# Side-chain replacements in an antibody Fv against a spore coat protein

The target is a spore coat protein from a Clostridiaceae bacterium.

Target sequence: MTKIGDKEIMYTLLNEHKVCASSLTNLILESSNQALRNDAAGILSRTFQHQKTIFDVMAQKGWYTVQQASPQDIYNARTETSKIQSSIGQM

Starting Fv, numbered sequentially along each chain: VH: DVKLVESGGGLVKLGGSLKLSCAASGFFFGLYTMSWVRQTPEKRLELVATIFLRGSKSYHPDTMKGRFTISRDNAKNTLYLQMSSLKSEDTALYYCARADPLFLGGLDYWGQGTTLTVSS VL: DVVMTQTPLSLPVSLGDPASISCRSSQSVDEDDGLNSLHWYLQKPGQSPKLLIYKISNRFSGVPDKFSGSGSGTDFTLKISRVEAEDQGVYFCSQSSLSSATFGGGTKLEIK

Computed backbone of the complex, before any changes:
């Protein structure tokens, strides 16, 4: 049963996990200590699991619209990737 | 291993104040919603407060409104409960507990608790 | 406000017998909602509560398969297929979300 404020609660939690993920990513990218990088990567992976759980609930409730990639969207992405790879190879 | 250790309980007079602490270790504290749950002398469990990952949002039952403040210091891996205007019905064993979003509000780890006794 | 009612309050059981504990909520738990659910906790003598079953029927890590949860709507059941001495304690049901929780009054299970 949806209550007043449930959407706000879930959105807040979703956003807090996105902030956590961004901060951990920056920590990893700025660290030369391999043990710290490994530990942060493990926590980042768990952050993704938490975010996915919250995201899926919100999507099921229609609070966060999810679009599936069409075959054309996949084709377009592959074409753009191929263009990028060709450009790198000519450098 | 996940470990939660509460402290700061004691004997307090009616209308008094007390601050509880919970030291967390064995997990990344800033990734979890944290809660205080109390167990009354009659052994009933009651949620006291919940606080989100960054401490910017907290929730508590209407019966606790205005008297209790949950807070956290993620740099110190510590959860707090500031209690004021204490009443006899606040006498209880206070637990710190961790909520995992994968369990949808299930409290997967609890501390051993710290006792608050409110005397007249 | 949600009210959780557990029955029985006291459950004496012979060693090796099955046990069944009921939990009723004043507000429906929608299994497909994803916003809140029903959980079971066991508090053994002298210990803090421990998560036993989450989201109606899922056993928490390390919980033996003799424990099973079921139910929907407002009515939920915890079953223990064969009670052993280490199963003694107080069982609590709880309806909770990521921001709130309400607990039942508890069921004390004892070997008679």
């Amino acid at each position: 049963m949806t209550k007043i404020g449930d959407k706000e609660i879930m959105y807040t939690l979703l956003n807090e996990h996105k902030v956590c993920a961004s901060s951990l990513t920056n920590l990893i990218l700025e660290s030369s200590n391999q043990a710290l990088r490994n530990d942060a990567a493990g926590i980042l992976s768990r952050t993704f699991q938490h975010q996915k759980t919250i995201f899926d609930v919100m999507a099921q409730k229609g609070w966060y619209t999810v679009q599936q990639a069409s075959p054309q969207d996949i084709y377009n992405a592959r074409t753009e990737t191929s263009k990028i790879q060709s450009s790198i190879g000519q450098m | 291993d996940v470990k939660l250790v509460e402290s700061g309980g004691g004997l307090v007079k009616l209308g008094g104040s007390l601050k509880l602490s919970c030291a967390a270790s064995g997990f990344f504290f800033g990734l979890y919603t944290m809660s205080w749950v109390r167990q009354t002398p009659e052994k009933r469990l009651e949620l006291v407060a919940t606080i989100f990952l960054r401490g910017s949002k907290s929730y508590h039952p209407d019966t606790m409104k205005g008297r209790f403040t949950i807070s956290r210091d993620n740099a110190k891996n510590t959860l707090y409960l500031q209690m004021s205007s204490l009443k006899s019905e606040d006498t209880a064993l206070y637990y710190c507990a961790r909520a995992d979003p994968l369990f949808l509000g299930g409290l997967d780890y609890w501390g051993q608790g710290t006792t608050l006794t409110v005397s007249s | 406000d949600v009210v959780m009612t557990q029955t029985p309050l006291s459950l004496p059981v012979s060693l090796g017998d099955p046990a069944s504990i009921s939990c009723r909520s004043s507000q429906s738990v929608d299994e497909d909602d994803g916003l809140n659910s029903l959980h079971w906790y066991l508090q053994k003598p002298g210990q803090s509560p421990k998560l036993l079953i989450y989201k109606i029927s899922n056993r928490f890590s390390g919980v033996p398969d003799k424990f099973s949860g079921s139910g929907s709507g407002t009515d939920f059941t915890l079953k223990i297929s064969r009670v052993e001495a280490e199963d003694q304690g107080v069982y609590f049901c709880s309806q909770s979300s990521l921001s709130s929780a309400t607990f039942g009054g508890g069921t004390k299970l004892e070997i008679k």

All structures and binding effects here are computed predictions, not measurements.

## VH L53H

With the starting design as parent, predicted affinity decreases following VH L53H. Leu53, in CDR-H2, rests against target Glu16 and His17, and its backbone hydrogen-bonds to Glu16. Histidine keeps that bond and adds side-chain hydrogen bonds to both residues, but other contacts fade, including that of VH Pro101 with target Ile54. The new bonds may not repay the cost of taking a polar ring out of water. Leucine stays.

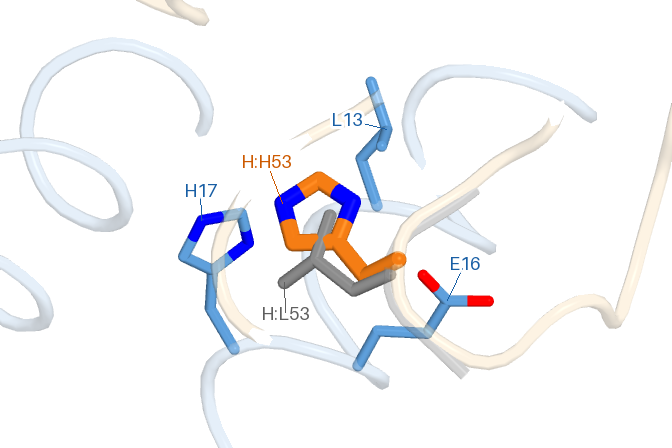
VH L53H near target Leu13, Glu16 and His17, with the old side chain gray, the new one orange and target residues blue. Throughout, dashed lines are the polar contacts of just the one model drawn; the text follows the consensus of the predictions, so the two can differ.

## VH P101V

The VH P101V candidate is predicted to improve binding relative to the parent. In CDR-H3, Pro101 touches target His50 and Ile54, and valine extends this contact to Thr53. Nearby, VH Asp100 gains a salt bridge to target Arg46, while VH Tyr32 loses contact with His50. The branched side chain may fit the helix better, or removing proline may let the loop settle differently. This candidate becomes the parent.

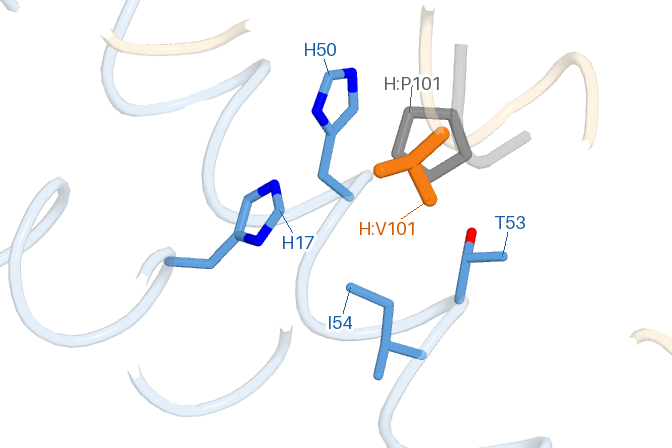
VH P101V with target His17, His50, Thr53 and Ile54.

## VL D33I

VL D33I seems to leave modelled affinity intact. Asp33, in CDR-L1, forms a salt bridge with target Lys61 and a hydrogen bond to the backbone of target Met1. Isoleucine gives up both and simply leans on Lys61, and the VH Asp100 salt bridge also disappears. Nonpolar contact with the lysine may offset these losses. The parent is kept.

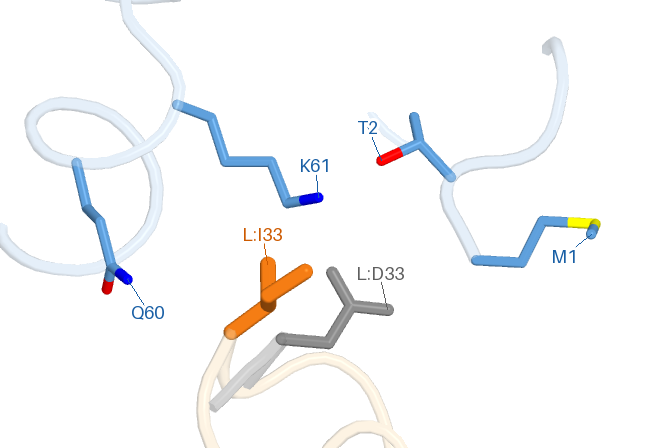
VL D33I with target Met1, Thr2, Gln60 and Lys61.

## VL D33Y

Computed affinity following VL D33Y is maintained at about the parent's level. Tyrosine trades the aspartate's polar bonds for contact with target Gln60. VH Tyr32 returns to target His50, while VH Asp100 loses its salt bridge. A negative charge at VL 33 again looks dispensable, but the ring offers no advantage and is not adopted.

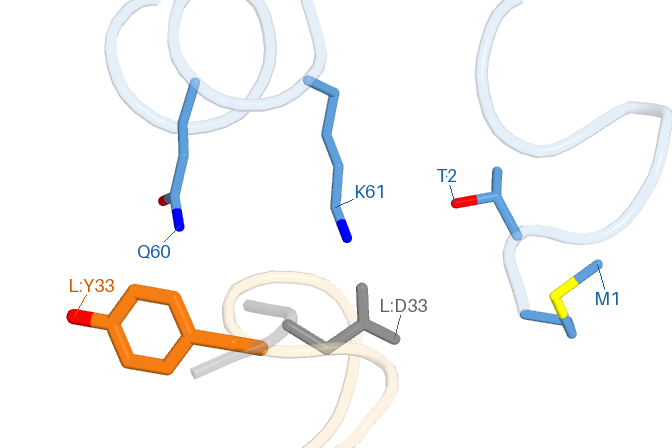
VL D33Y beside target Met1, Thr2, Gln60 and Lys61.

## VH R54H

The VH R54H replacement does essentially nothing to predicted binding. Both residues at this CDR-H2 site lie against target Glu16 and Val19 and bond to Glu16 through the backbone, which suggests that arginine's charge matters little. Polar links from VH Ser56 and Asp100 drop out without evident cost. Arg54 remains.

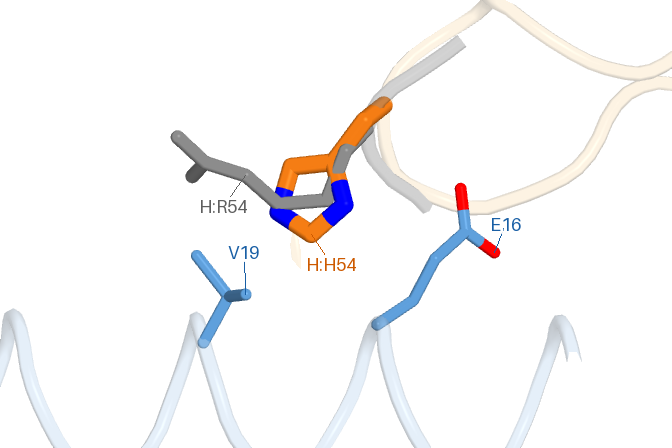
VH R54H with target Glu16 and Val19.

## VH G30D

VH G30D appears to preserve the parent's predicted affinity. Gly30, in CDR-H1, only grazes target Cys20, and aspartate finds no lasting partner, so the added charge probably faces solvent. The VH Asp100 salt bridge is again absent. The replacement is not carried forward.

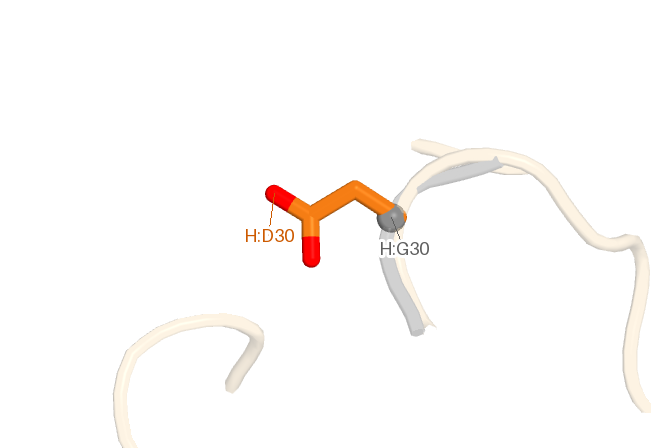
VH G30D, with no target residue close enough to draw.

## VH L102M

Following VH L102M, affinity is expected to hold steady. Leu102, in CDR-H3, sits against target His50, and methionine does the same, although neighbouring VH Asp100 loses its salt bridge. One hydrophobic side chain seems to stand in for the other, and the parent is unchanged.

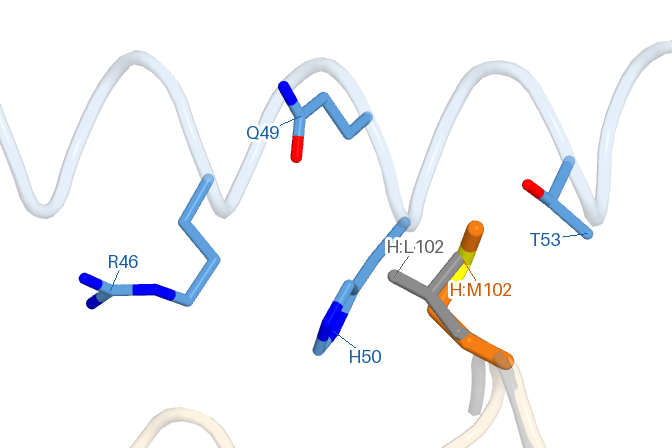
VH L102M with target Arg46, Gln49, His50 and Thr53.

## VH L102D

Relative to the parent, VH L102D makes essentially no difference to computed binding. Aspartate exchanges the contact with target His50 for a hydrogen bond to target Thr53. VH Asp100 loses its bonds to target Arg46 and His50, while VH Tyr32 regains His50. Gains and losses may cancel, leaving position 102 tolerant of quite different chemistries. Leucine is retained.

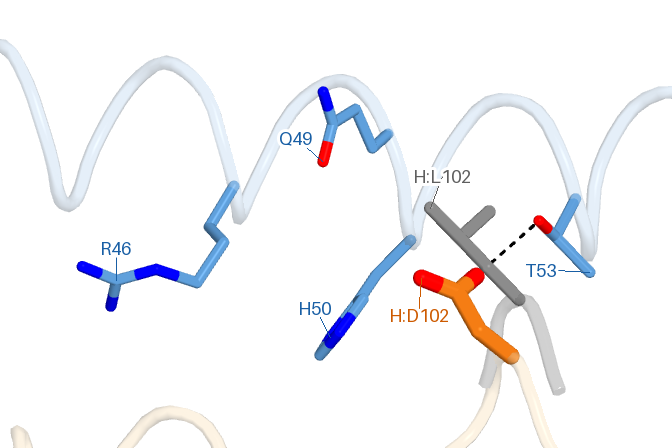
VH L102D beside target Arg46, Gln49, His50 and Thr53.

## VH S56L

VH S56L seems to leave predicted affinity where it was. Ser56, in CDR-H2, hydrogen-bonds to target Glu16 through both backbone and side chain, whereas leucine makes no persistent contact. Exposed hydrogen bonds often add little because water can replace them, which may apply here. The parent stands.

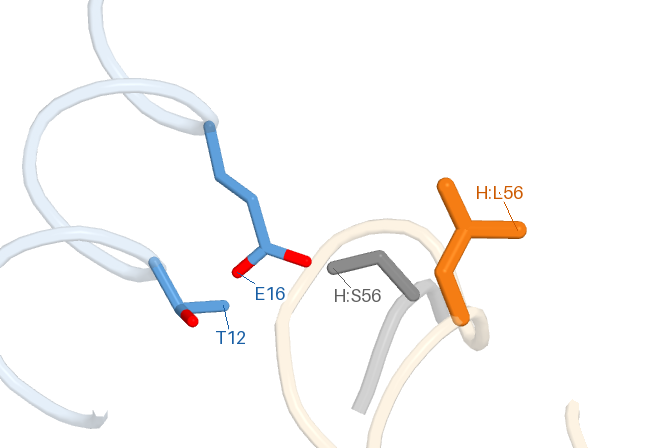
VH S56L with target Thr12 and Glu16.

## VH L53G

Modelled affinity is maintained after VH L53G. Glycine gives up leucine's side-chain contact with target Glu16 and His17 but keeps the backbone bond to Glu16. VH Phe52 and Ser56 now press against that glutamate, and VH Gly55 adds a backbone hydrogen bond to it. These neighbours plausibly compensate for the missing side chain. Leu53 stays.

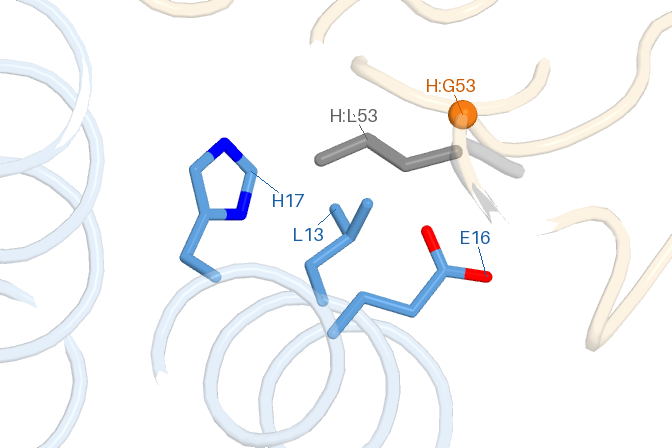
VH L53G with target Leu13, Glu16 and His17.

## VL D33E

The VL D33E candidate shows essentially no change in predicted binding. The longer acid keeps the salt bridge to target Lys61 and hydrogen-bonds to target Thr2 in place of the Met1 backbone. With acidic, aliphatic and aromatic residues all faring alike, this position looks permissive. Asp33 is kept.

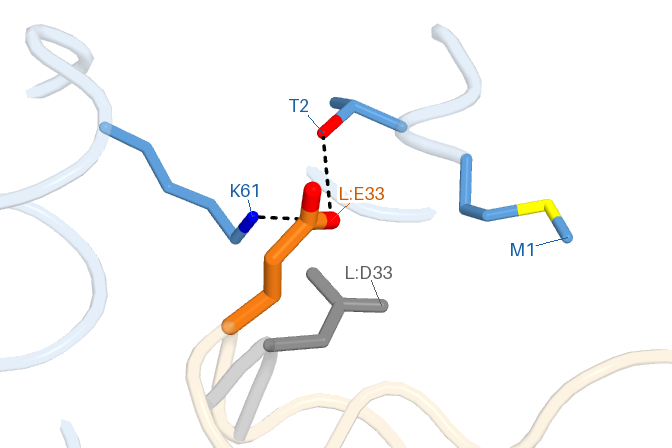
VL D33E with target Met1, Thr2 and Lys61.

## VL L35F

VL L35F seems to diminish computed affinity. Leu35, in CDR-L1, nestles among target Thr2, Asp6, Met10, Lys61 and Trp63. Phenylalanine keeps Met10 and Lys61 and reaches Val57, but loses the others, and the VH Asp100 salt bridge goes too. Both side chains are hydrophobic, so shape is the likelier cause: a broad, flat ring may not seat where leucine does. The candidate is dropped.

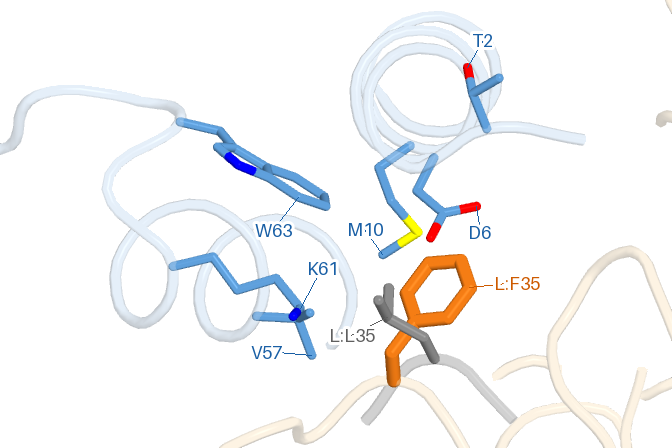
VL L35F with target Thr2, Asp6, Met10, Val57, Lys61 and Trp63.

## VH L53I

With the parent as reference, predicted affinity holds after VH L53I. Isoleucine reproduces leucine's contacts with target Glu16 and His17, as suits a side chain of similar size and hydrophobicity. VH Gly55 and Ser56 gain contacts with Glu16, while VH Asp100 loses its salt bridge. With no net benefit, the parent remains.

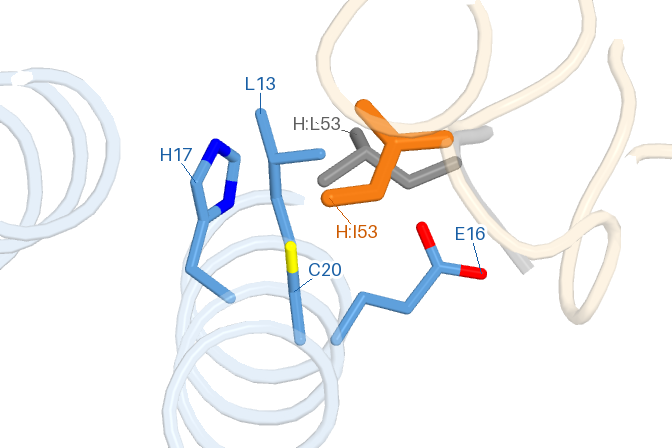
VH L53I with target Leu13, Glu16, His17 and Cys20.

## VH D100R

The VH D100R replacement is predicted to reduce binding. Asp100, in CDR-H3, pairs with target Arg46 and hydrogen-bonds to target His50. Arginine loses both interactions and brings a positive charge close to Arg46. Neighbouring contacts shift too: VH Val101 leaves target Thr53, VH Leu102 moves from target His50 to Leu13, and VL Leu98 moves from Leu13 to target Asp6 and Ile9.

Other candidates lose the salt bridge without penalty, so charge repulsion and this rearrangement are more plausible causes than the missing bridge alone. Aspartate is retained.

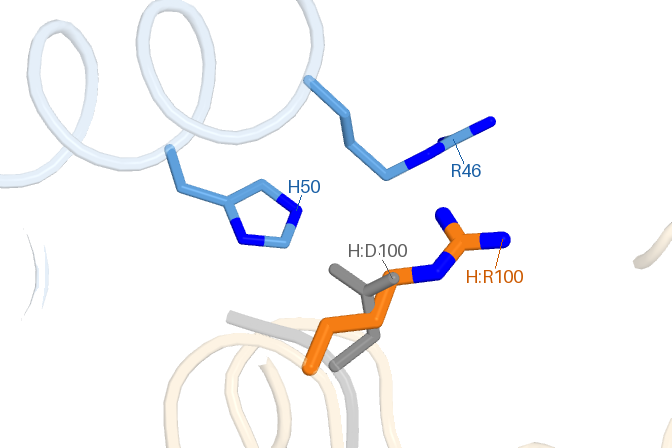
VH D100R with target Arg46 and His50.

## VL S99A

VL S99A seems to enhance predicted affinity. Serine and alanine at this CDR-L3 site both touch target Ile9, and the only change elsewhere is a lost hydrogen bond from VH Ser56 to target Glu16. The contacts therefore do not explain the gain, though removing a hydroxyl beside a nonpolar side chain could make burial less costly. This candidate, which also carries VH P101V, becomes the parent.

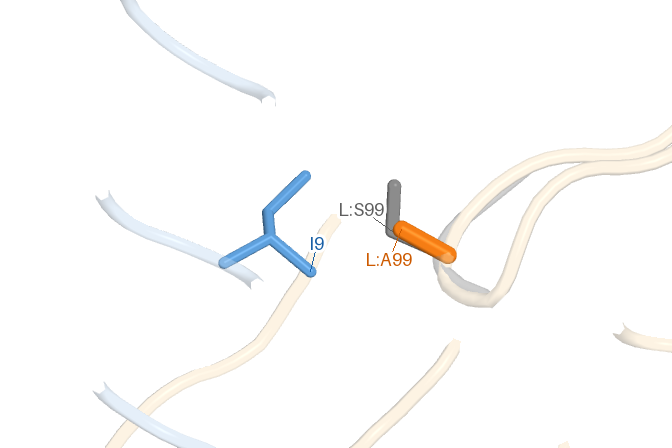
VL S99A with target Ile9.

## VL L98F

Computed affinity increases over the new parent following VL L98F. Leu98, also in CDR-L3, lies against target Met10 and Leu13, and phenylalanine keeps the same partners. No new contact accounts for the result, but the larger ring may cover this hydrophobic face of the helix more fully. The same exchange is unfavorable at VL 35, a reminder that local shape matters. Phe98 joins the parent.

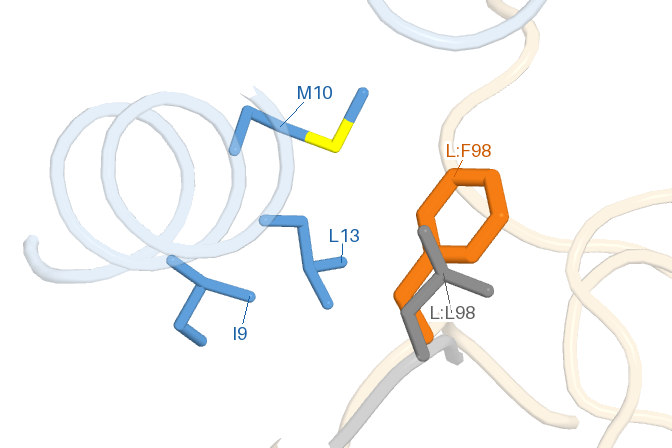
VL L98F with target Ile9, Met10 and Leu13.

## VH L104G

VH L104G does essentially nothing to modelled binding. Neither residue at this CDR-H3 position has a stable contact with the target. Elsewhere, VL Asp32 loses its backbone bond to target Gln60 and VL Leu35 parts from target Lys61, apparently at little cost. The parent keeps Leu104.

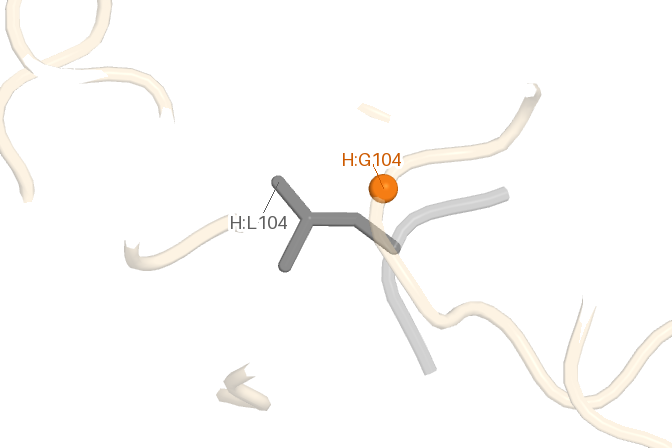
VH L104G, with no target residue near enough to show.

## VH L53H in the updated parent

In this background, VH L53H appears to diminish predicted affinity sharply. Histidine keeps leucine's backbone bond to target Glu16 and its contact with Glu16 and His17, but now forms no side-chain hydrogen bonds to them. VH Ser56 regains its bond to Glu16, and VL Asp32 loses its bond to target Gln60. A partly buried polar ring without bonding partners could be costly, although the contacts hardly explain so large a drop. The replacement is discarded.

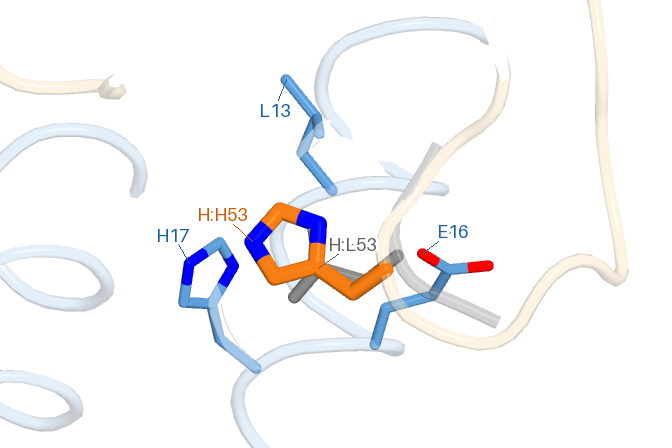
VH L53H in the updated parent, with target Leu13, Glu16 and His17.

## The final design: VH P101V, VL L98F and VL S99A

The best design overall is: VH: DVKLVESGGGLVKLGGSLKLSCAASGFFFGLYTMSWVRQTPEKRLELVATIFLRGSKSYHPDTMKGRFTISRDNAKNTLYLQMSSLKSEDTALYYCARADVLFLGGLDYWGQGTTLTVSS VL: DVVMTQTPLSLPVSLGDPASISCRSSQSVDEDDGLNSLHWYLQKPGQSPKLLIYKISNRFSGVPDKFSGSGSGTDFTLKISRVEAEDQGVYFCSQSSFASATFGGGTKLEIK

It is predicted to bind far better than the starting Fv, with moderate confidence in the modelled interface.

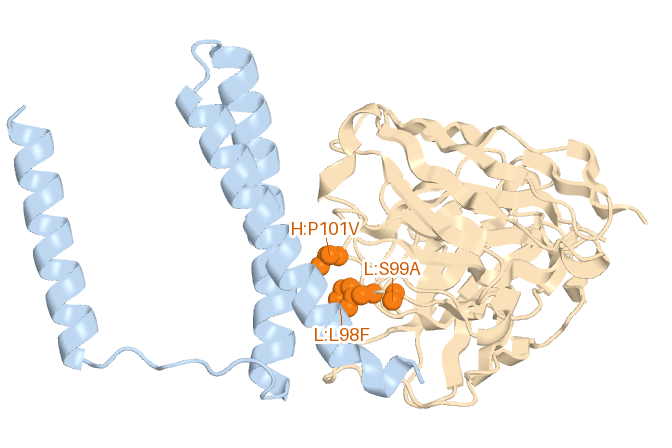
The whole final complex, with the target pale blue, the binder pale orange and the side chains that differ from the start as orange spheres.

## What this target wants from a binder

The predictions favor well-fitted nonpolar side chains against the target's helices. At target Ile9, Met10 and Leu13, they prefer an aromatic ring at VL 98 and alanine over serine at VL 99. At target His50, Thr53 and Ile54, they prefer valine to proline at VH 101. Near target Met10, Lys61 and Trp63, VL 35 is better served by leucine than by phenylalanine. VH Phe28, Leu31, Tyr32 and Phe52 also line the interface, though their preferences are untested.

Among the polar contacts, the models favor keeping VH Asp100 near target Arg46 and His50. Backbone bonds from VH 53 and 54 to target Glu16 persist through every replacement at those sites, and VH 53 accepts leucine, isoleucine or glycine. VL 33 and VH 30, 54, 56, 102 and 104 tolerate the replacements tried without gaining from them.

The predictions argue against histidine at VH 53, arginine at VH 100 and phenylalanine at VL 35. They also give little reason to pursue extra hydrogen bonds for their own sake, since every retained replacement places a nonpolar side chain where the binder already meets the target.